The target was a putative beta-lactamase-inhibitor-like PepSY-like domain-containing protein from Chitinophaga.

Target sequence: MKHLILLLLLGTGFSSYAQKSDKEPVNVPAAVTKSFQQQFPKATGVKWKLKDNQYKAEFEKHDVWYDATGKLVKQKEDVKDADLPAAVKQAVQQQFAGYTIHDVDKHTAGSTVTYKVELKKKPEERNVTFSADGKVIKNELDKKDKKDKKDKKDGAQ

Starting nanobody, numbered sequentially along the chain: QVQLVESGGGSVQAGGSLRLSCAASGRTELILFMAWFRQAPGKERENVAVISWGGGRTYYAESVKGRFTISRDNAKNTVYLQMNSLKPEDTAVYYCAASLPGAAGYGSVDGNDYWGQGTQVTVSS

This is the structural model for those sequences.
């Protein structure tokens, strides 16, 4: 049986939101769903995953991770170039002259903030991770022979 | 750890406007989202609006949608709540809140939710 099972648990242990998943339903603790509802009350299309005792909510422009007690421990948010710290923008101009910024994600975990910036300068494509003060943490060259990434502009919001 | 200071509250007649501000200081780079809450006498504190700090995505309570606008100025580490078409039922103490990693929701008392002192908004008929 691969049916979506909607379980409504009142005042007791686990609850799961109605997820359209016919593969592996995730039993999301009530504390997590409560925190998520308070923090993202209008989120739609949320997919939940469980890995390493963390509950990940994936929805438009966001990934957020909770521990089992409902504490938000990590966030990835798609952001705009304008949202980059000035130090990161300056580092891109100085260290990656001629590259254009294609995609930017802000990552927050514990007391650490980093920015993953996708940079393109044909034929090179790089994913460069910066600290908030503009230091390069990681610099990864993408494979040059792969097809163009078609929907980098999937910015329907 | 952050500190939040609200301003801009006051009294206004129904149909009027007010603009609230919330200035954040401290480890503001860790802020995940900022929010406005309100608490009317005898009622529980309720969320009014939320803004994600990184991307500026906004969320509103249904009761204020179309009348209130949350916005941010990241250069000043400040969040605003523009309140238009005010009604007497908007009368409340308004609180600014910030969530950082480790927060268990805006109503948590575990010390990971940060709150301002609140500012009174009074809307008279």
């Amino acid at each position: 049986m691969k049916h979506l099972i909607l379980l409504l648990l009142l005042g007791t242990g686990f609850s799961s939101y109605a997820q359209k998943s016919d593969k592996e339903p995730v039993n999301v603790p009530a504390a997590v769903t409560k925190s998520f509802q308070q923090q993202f009350p209008k989120a739609t299309g949320v997919k939940w995953k469980l890995k390493d005792n963390q509950y990940k909510a994936e929805f438009e422009k966001h990934d957020v991770w909770y521990d089992a007690t409902g504490k938000l421990v990590k966030q990835k948010e798609d952001v705009k170039d304008a949202d980059l710290p000035a130090a990161v923008k300056q580092a891109v101009q100085q260290q990656f002259a001629g590259y254009t910024i294609h995609d930017v994600d802000k990552h927050t975990a514990g007391s650490t903030v980093t920015y993953k910036v996708e940079l393109k300068k044909k034929p090179e494509e790089r994913n460069v991770t910066f600290s908030a003060d503009g230091k390069v943490i990681k610099n990864e060259l993408d494979k040059k022979d792969k097809k163009d990434k078609k929907d980098k502009k999937d910015g329907a919001q | 750890q952050v500190q939040l200071v609200e301003s801009g509250g006051g009294s206004v007649q129904a149909g009027g406007s007010l603009r609230l501000s919330c200035a954040a200081s401290g480890r503001t780079e860790l802020i995940l989202f900022m929010a406005w809450f309100r608490q009317a006498p005898g009622k529980e504190r309720e969320n009014v609006a939320v803004i994600s700090w990184g991307g500026g995505r906004t969320y509103y309570a249904e009761s204020v949608k179309g009348r209130f606008t949350i916005s941010r100025d990241n250069a000043k580490n400040t969040v605003y709540l523009q309140m238009n078409s005010l009604k007497p039922e908007d009368t409340a103490v308004y609180y600014c809140a910030a969530s950082l990693p480790g927060a268990a929701g805006y109503g948590s008392v575990d010390g990971n939710d940060y709150w301002g002192q609140g500012t009174q908004v009074t809307v008279s008929s």

Every structure and effect described here comes from a model's assessment of the interface, and none was measured.

The first design combined G55L in the binder's CDR2 with L100F in CDR3, and the predicted effect was negative. The backbone of G55 had formed a hydrogen bond with target E77, while L100 had no regular partner. Afterward, the model could not place the nanobody reliably. Glycine allows backbone shapes that leucine resists, but either mutation could have been responsible.

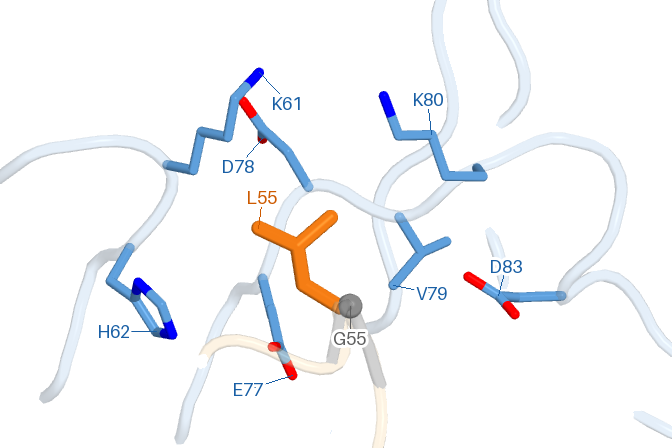
G55L near target K61, E77 and D78, with the old side chain in gray, the new one in orange and target residues in blue. Only one of the repeated predictions is pictured each time, with dashes for its possible hydrogen bonds; the text follows the consensus of the predictions, so the two can differ.

Next came G107A in CDR3, which made the nanobody less likely to bind, by the model. G107 had made no consistent contact with the target, yet adding a methyl group left the binding arrangement uncertain. The contacts did not explain the loss.

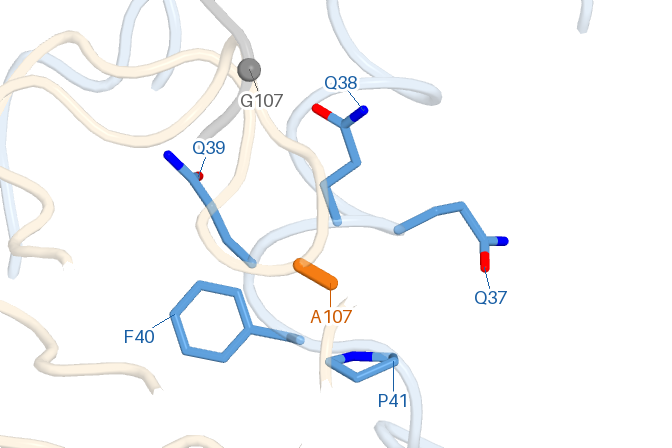
G107A laid onto the earlier pose, near target Q38, Q39 and F40.

For L100W on its own, the predicted effect was negative. The leucine had no lasting hold on the target, and the tryptophan version gave no dependable complex. Perhaps a large ring disturbed the neighboring stretch of CDR3, where binder G102 and A103 bonded to the backbone of target L72.

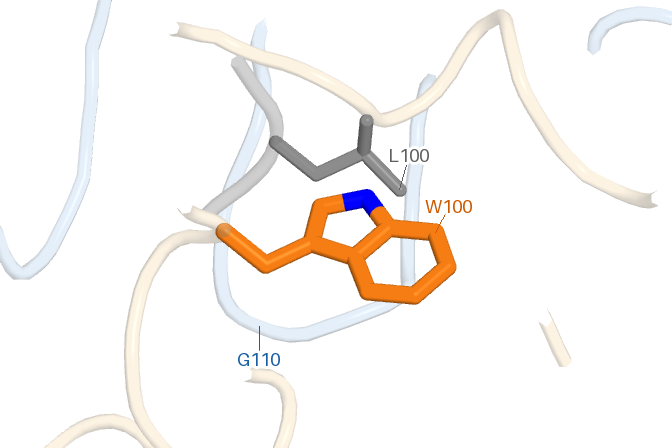
L100W beside target G110.

Pairing Y59V in CDR2 with A103V in CDR3 lowered the modelled likelihood of binding. Y59 had rested against target K42, and A103 had shared a backbone hydrogen bond with target L72. With both valines present, no clear docking position emerged. Lost reach at 59 or crowding at 103 could account for that.

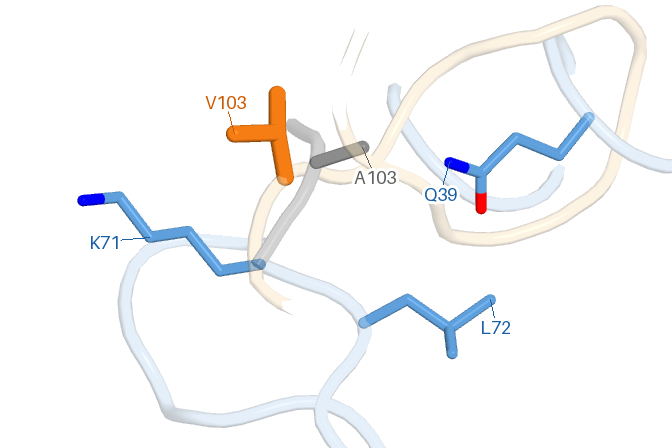
A103V laid onto the earlier pose, near target Q39, K71 and L72.

A design with L30I in CDR1 and N112I in CDR3 was less likely to bind, by the model. L30 had leaned on target S111, whereas N112 had no stable contact. The variant's placement was too uncertain to show whether the reshaped leucine or the loss of a polar amide mattered more.

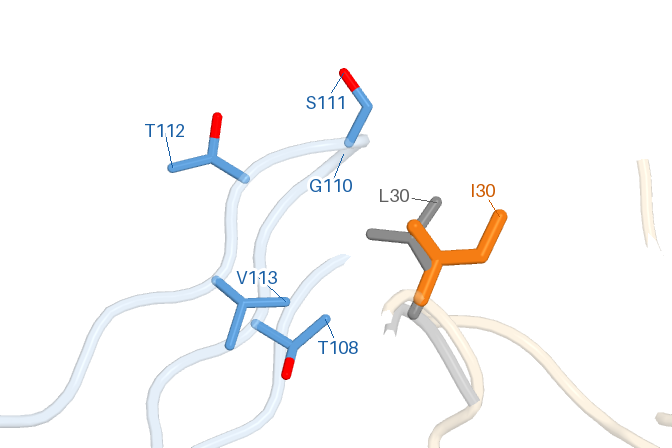
L30I laid onto the earlier pose, near target T108, S111 and V113.

The predicted effect of L32I, in CDR1, was strongly positive. Isoleucine touched target L72, Q75 and T108, just as leucine had. Elsewhere, binder Y59 left target K42 and gained a hydrogen bond to target H62, while binder G54 lost its backbone bond to target E77. Moving the side chain's branch closer to the backbone may have improved the fit and let CDR2 settle differently. This design became the current lead.

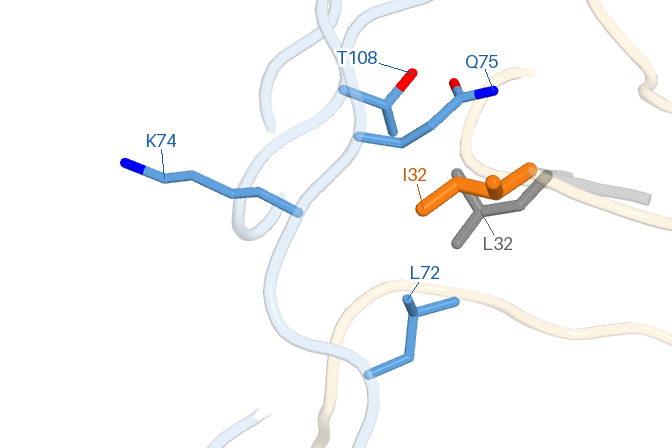
L32I among target L72, K74, Q75 and T108.

On that background, S52T in CDR2 made binding much less likely, by the model. S52 had been hydrogen bonded to target E77. Threonine also carries a hydroxyl, yet the model found no convincing complex. Its extra methyl group may have crowded the site or turned the hydroxyl away from the carboxylate.

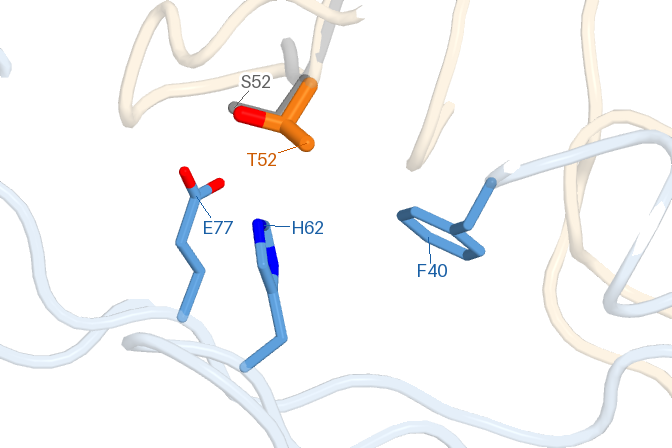
S52T laid onto the earlier pose, near target F40, H62 and E77.

Two CDR3 mutations, S99D and D110N, together had a large negative predicted effect. In the current lead, S99 formed a hydrogen bond with target Q39, while binder D110 no longer held its original salt bridge to target K71. The variant had no well-defined position on the target. Replacing a small hydroxyl with a charge at 99 was a plausible cause, though it was never tested alone.

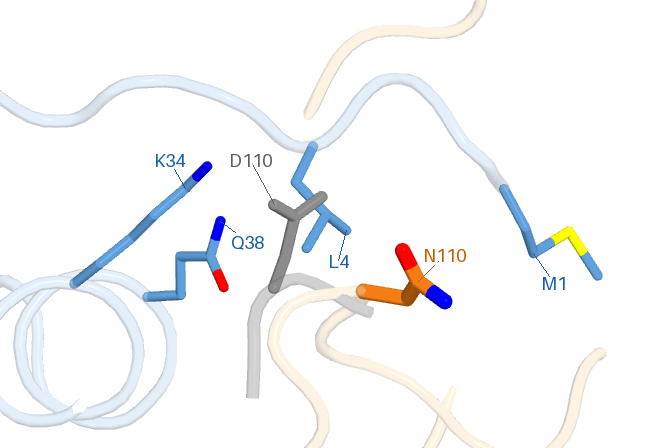
D110N with target K34 and Q38.

With Y106K and D110G, both in CDR3, the nanobody was more likely to bind, by the model. Neither tyrosine nor lysine at binder position 106 engaged the target consistently in this comparison. At 110, glycine gained a backbone hydrogen bond to target Q38 where aspartate had had no partner, although the salt bridge from framework R72 to target D83 was lost. Glycine may have let the loop approach the target's helix, but the credit belonged to the pair. Both joined L32I in the current lead.

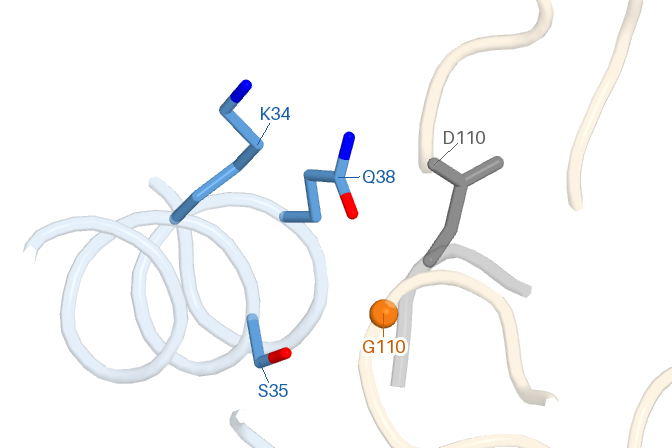
D110G beside target K34, S35 and Q38.

G55L was then tried with G110N, and the predicted effect was sharply negative. The two binder glycines had made backbone hydrogen bonds, G55 to target E77 and G110 to target Q38. Without them, the model could not settle on an arrangement. Adding a side chain may have strained either loop.

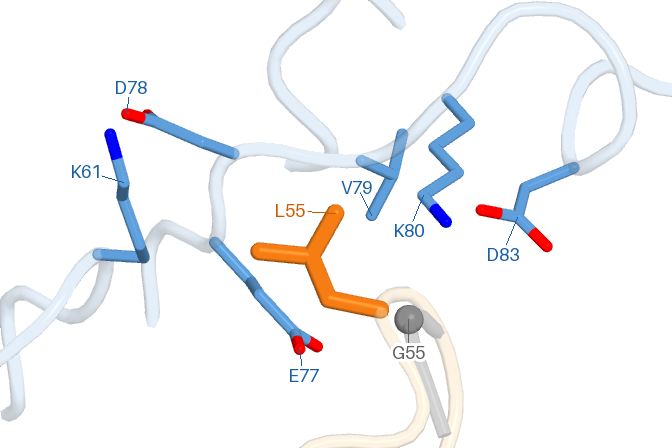
G55L laid onto the earlier pose, near target K61, E77 and D78.

G102E in CDR3 left the nanobody far less likely to bind, by the model. G102 had bonded backbone to backbone with target L72, and the glutamate version could not be docked with any certainty. Such a bond brings the chains close together, probably leaving little room for a long, charged side chain.

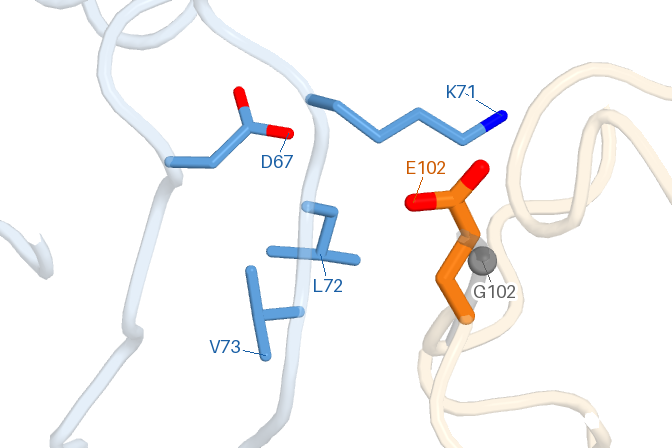
G102E laid onto the earlier pose, near target K71, L72 and V73.

At position 52 of CDR2, S52D had a strongly negative predicted effect. It replaced the hydroxyl that bonded to target E77 with a carboxylate, which would be expected to repel that glutamate, and no trustworthy complex resulted. Taken with the threonine result, this suggested that the site needed a hydrogen bond donor and a very small one.

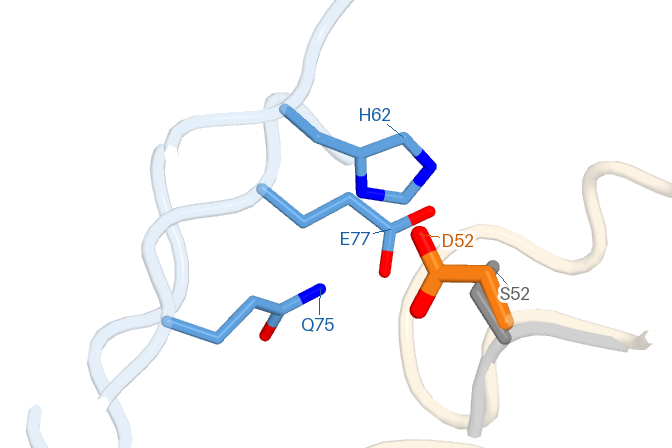
S52D laid onto the earlier pose, near target H62, Q75 and E77.

The CDR3 mutation G107Q made the nanobody much more likely to bind, by the model. Like the glycine before it, the glutamine had no persistent target contact. The gains came elsewhere: binder F33 reached target L72, binder V50 met target Q39, and framework N47 bonded to the backbone of that same Q39. The effect was presumably indirect, through the shape of the loop. Alanine here had been unfavorable in the starting sequence, so the benefit may have depended on glutamine itself or on the intervening mutations. G107Q was carried into the current lead.

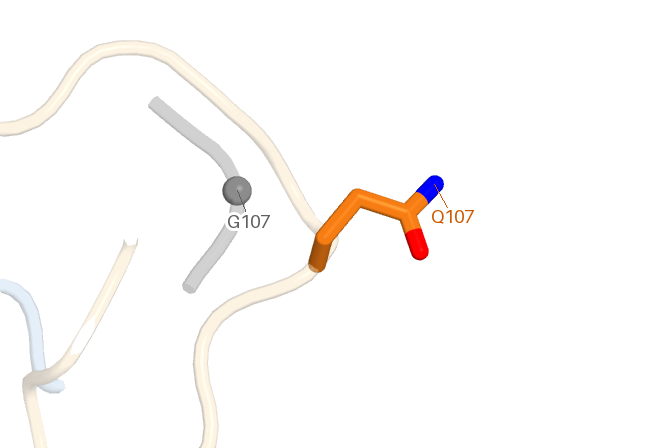
G107Q with the old binder laid onto the new pose and no target residue close enough to be drawn.

For G56E with Y59N, both in CDR2, the predicted effect was heavily negative. G56 had only grazed target E77, and the glutamate formed salt bridges with target K61 and K80. However, Y59 had lain against target F40 and E60 and hydrogen bonded to E60 and H62, whereas asparagine only touched target P41. The nanobody shifted, gaining some CDR1 contacts but pulling I32 away from target K74 and T108, and F33 away from target F40. The new charge pairs apparently did not make up for these losses.

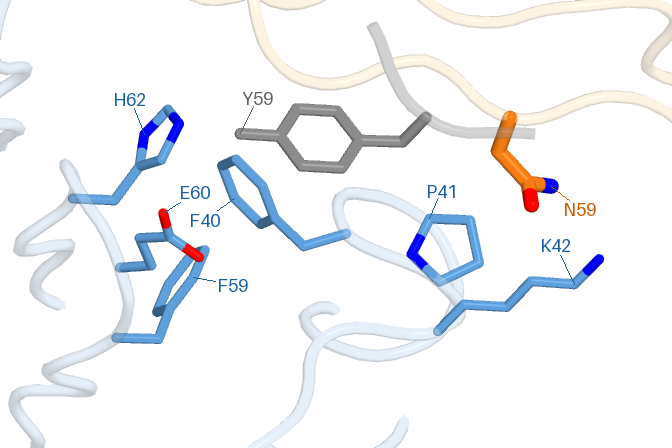
Y59N near target F40, P41, E60 and H62.

Binding became far less likely, by the model, with F33A in CDR1. The phenylalanine had nestled among target F40, H62, V64 and L72, a largely hydrophobic patch well suited to an aromatic ring. A methyl group could hardly fill that space, and the alanine version had no reliable placement.

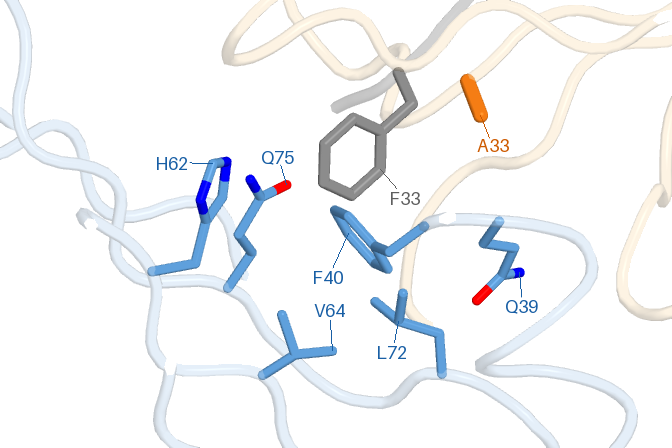
F33A facing target F40, H62, V64 and L72.

Combining L30I in CDR1 with W53F in CDR2 gave a large negative predicted effect. Isoleucine kept leucine's contact with target S111, and F53 made a backbone hydrogen bond to target K106, which tryptophan had merely brushed. Yet binder I32 lost target K74, N47 lost its bond to target Q39, and V50 lost target F40. The cost seemed to lie in those other contacts and could not be assigned to either mutation.

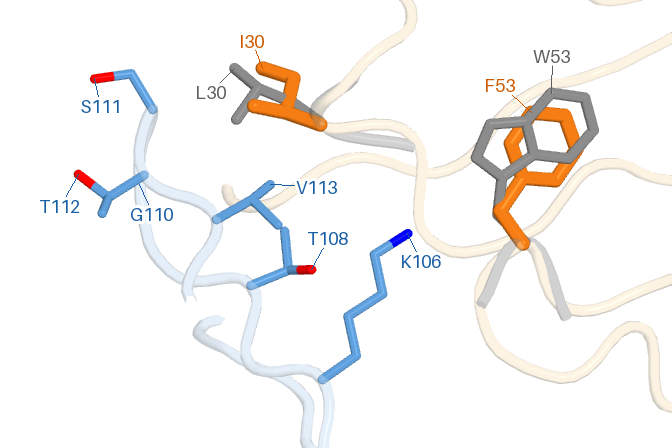
L30I and W53F near target K106, T108 and S111.

With Y59R alone, the design was much less likely to bind, by the model. This CDR2 arginine still touched target F40 and bonded to the backbone of target P41, but it gave up tyrosine's hydrogen bonds to target E60 and H62. Binder R27, E29 and V50 gained contacts, while I32, F33 and N47 lost some. Tyrosine's rigid ring and terminal hydroxyl seemed to suit this site in a way that valine, asparagine and arginine could not match.

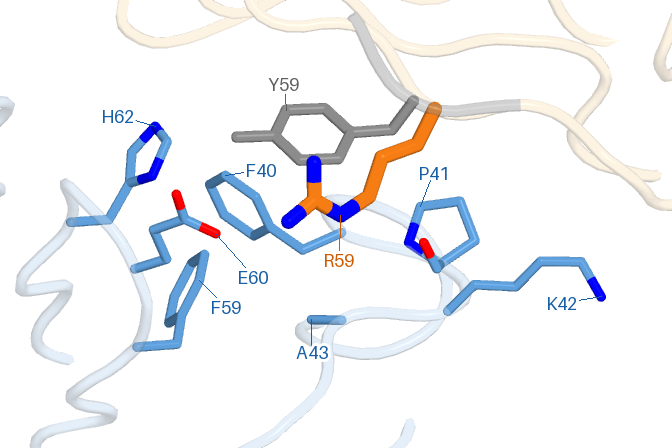
Y59R near target F40, P41, E60 and H62.

G110L in CDR3 had a markedly negative predicted effect. Leucine lay against target Q38, but glycine's backbone hydrogen bond to it was gone. Binder N47 moved its bond from the backbone of target Q39 to that of Q38, V50 lost target F40, and framework E62 lost target K42. New bonds from binder R27 and S99 did not appear to compensate. A side chain here probably kept the loop from sitting as closely against the helix.

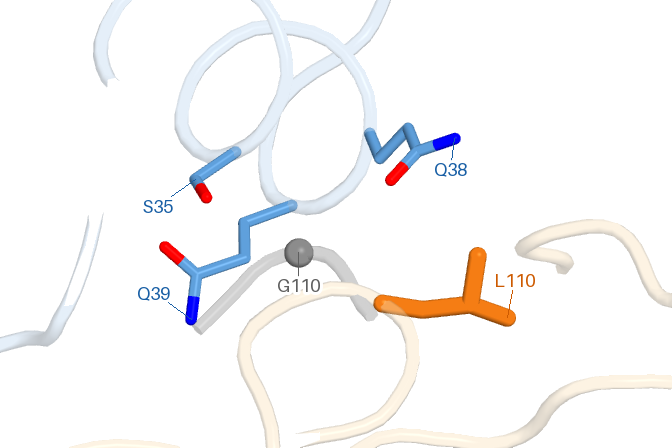
G110L beside target S35, Q38 and Q39.

The best design overall carried L32I, Y106K, G107Q and D110G. By the model, it was far more likely to bind than the starting nanobody, and its interface was predicted with confidence.

Final sequence: QVQLVESGGGSVQAGGSLRLSCAASGRTELIIFMAWFRQAPGKERENVAVISWGGGRTYYAESVKGRFTISRDNAKNTVYLQMNSLKPEDTAVYYCAASLPGAAGKQSVGGNDYWGQGTQVTVSS

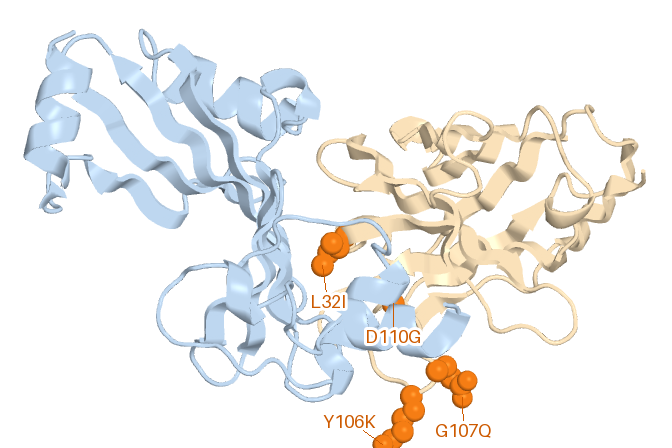
The final complex, with the target in pale blue, the binder in pale orange and side chains that differ from the start as orange spheres.

So what did this target want from a binder? The predictions favored a hydrophobic center, with an aromatic ring at binder position 33 against target F40, H62, V64 and L72, and isoleucine at 32 against target K74, Q75 and T108. Beside it, they favored tyrosine at 59, covering target F40 while bonding to E60 and H62. Target E77 was met by a small hydroxyl at binder 52, the backbone of G55 and a salt bridge from R57. Framework R72 paired with target D83 once more in the final complex.

In CDR3, the predictions favored glycine at 102 and 110, whose backbones bonded to target L72 and Q38, and glutamine at 107, despite its lack of direct contact. Binder N47, V50 and N112 gathered around target Q39.

The changes to avoid, by the model, were extra bulk or negative charge at 52, large side chains in place of those two CDR3 glycines, tryptophan at 100, and loss of the rings at 33 or 59. New salt bridges and hydrogen bonds at the edges did not rescue designs in which the central contacts had loosened.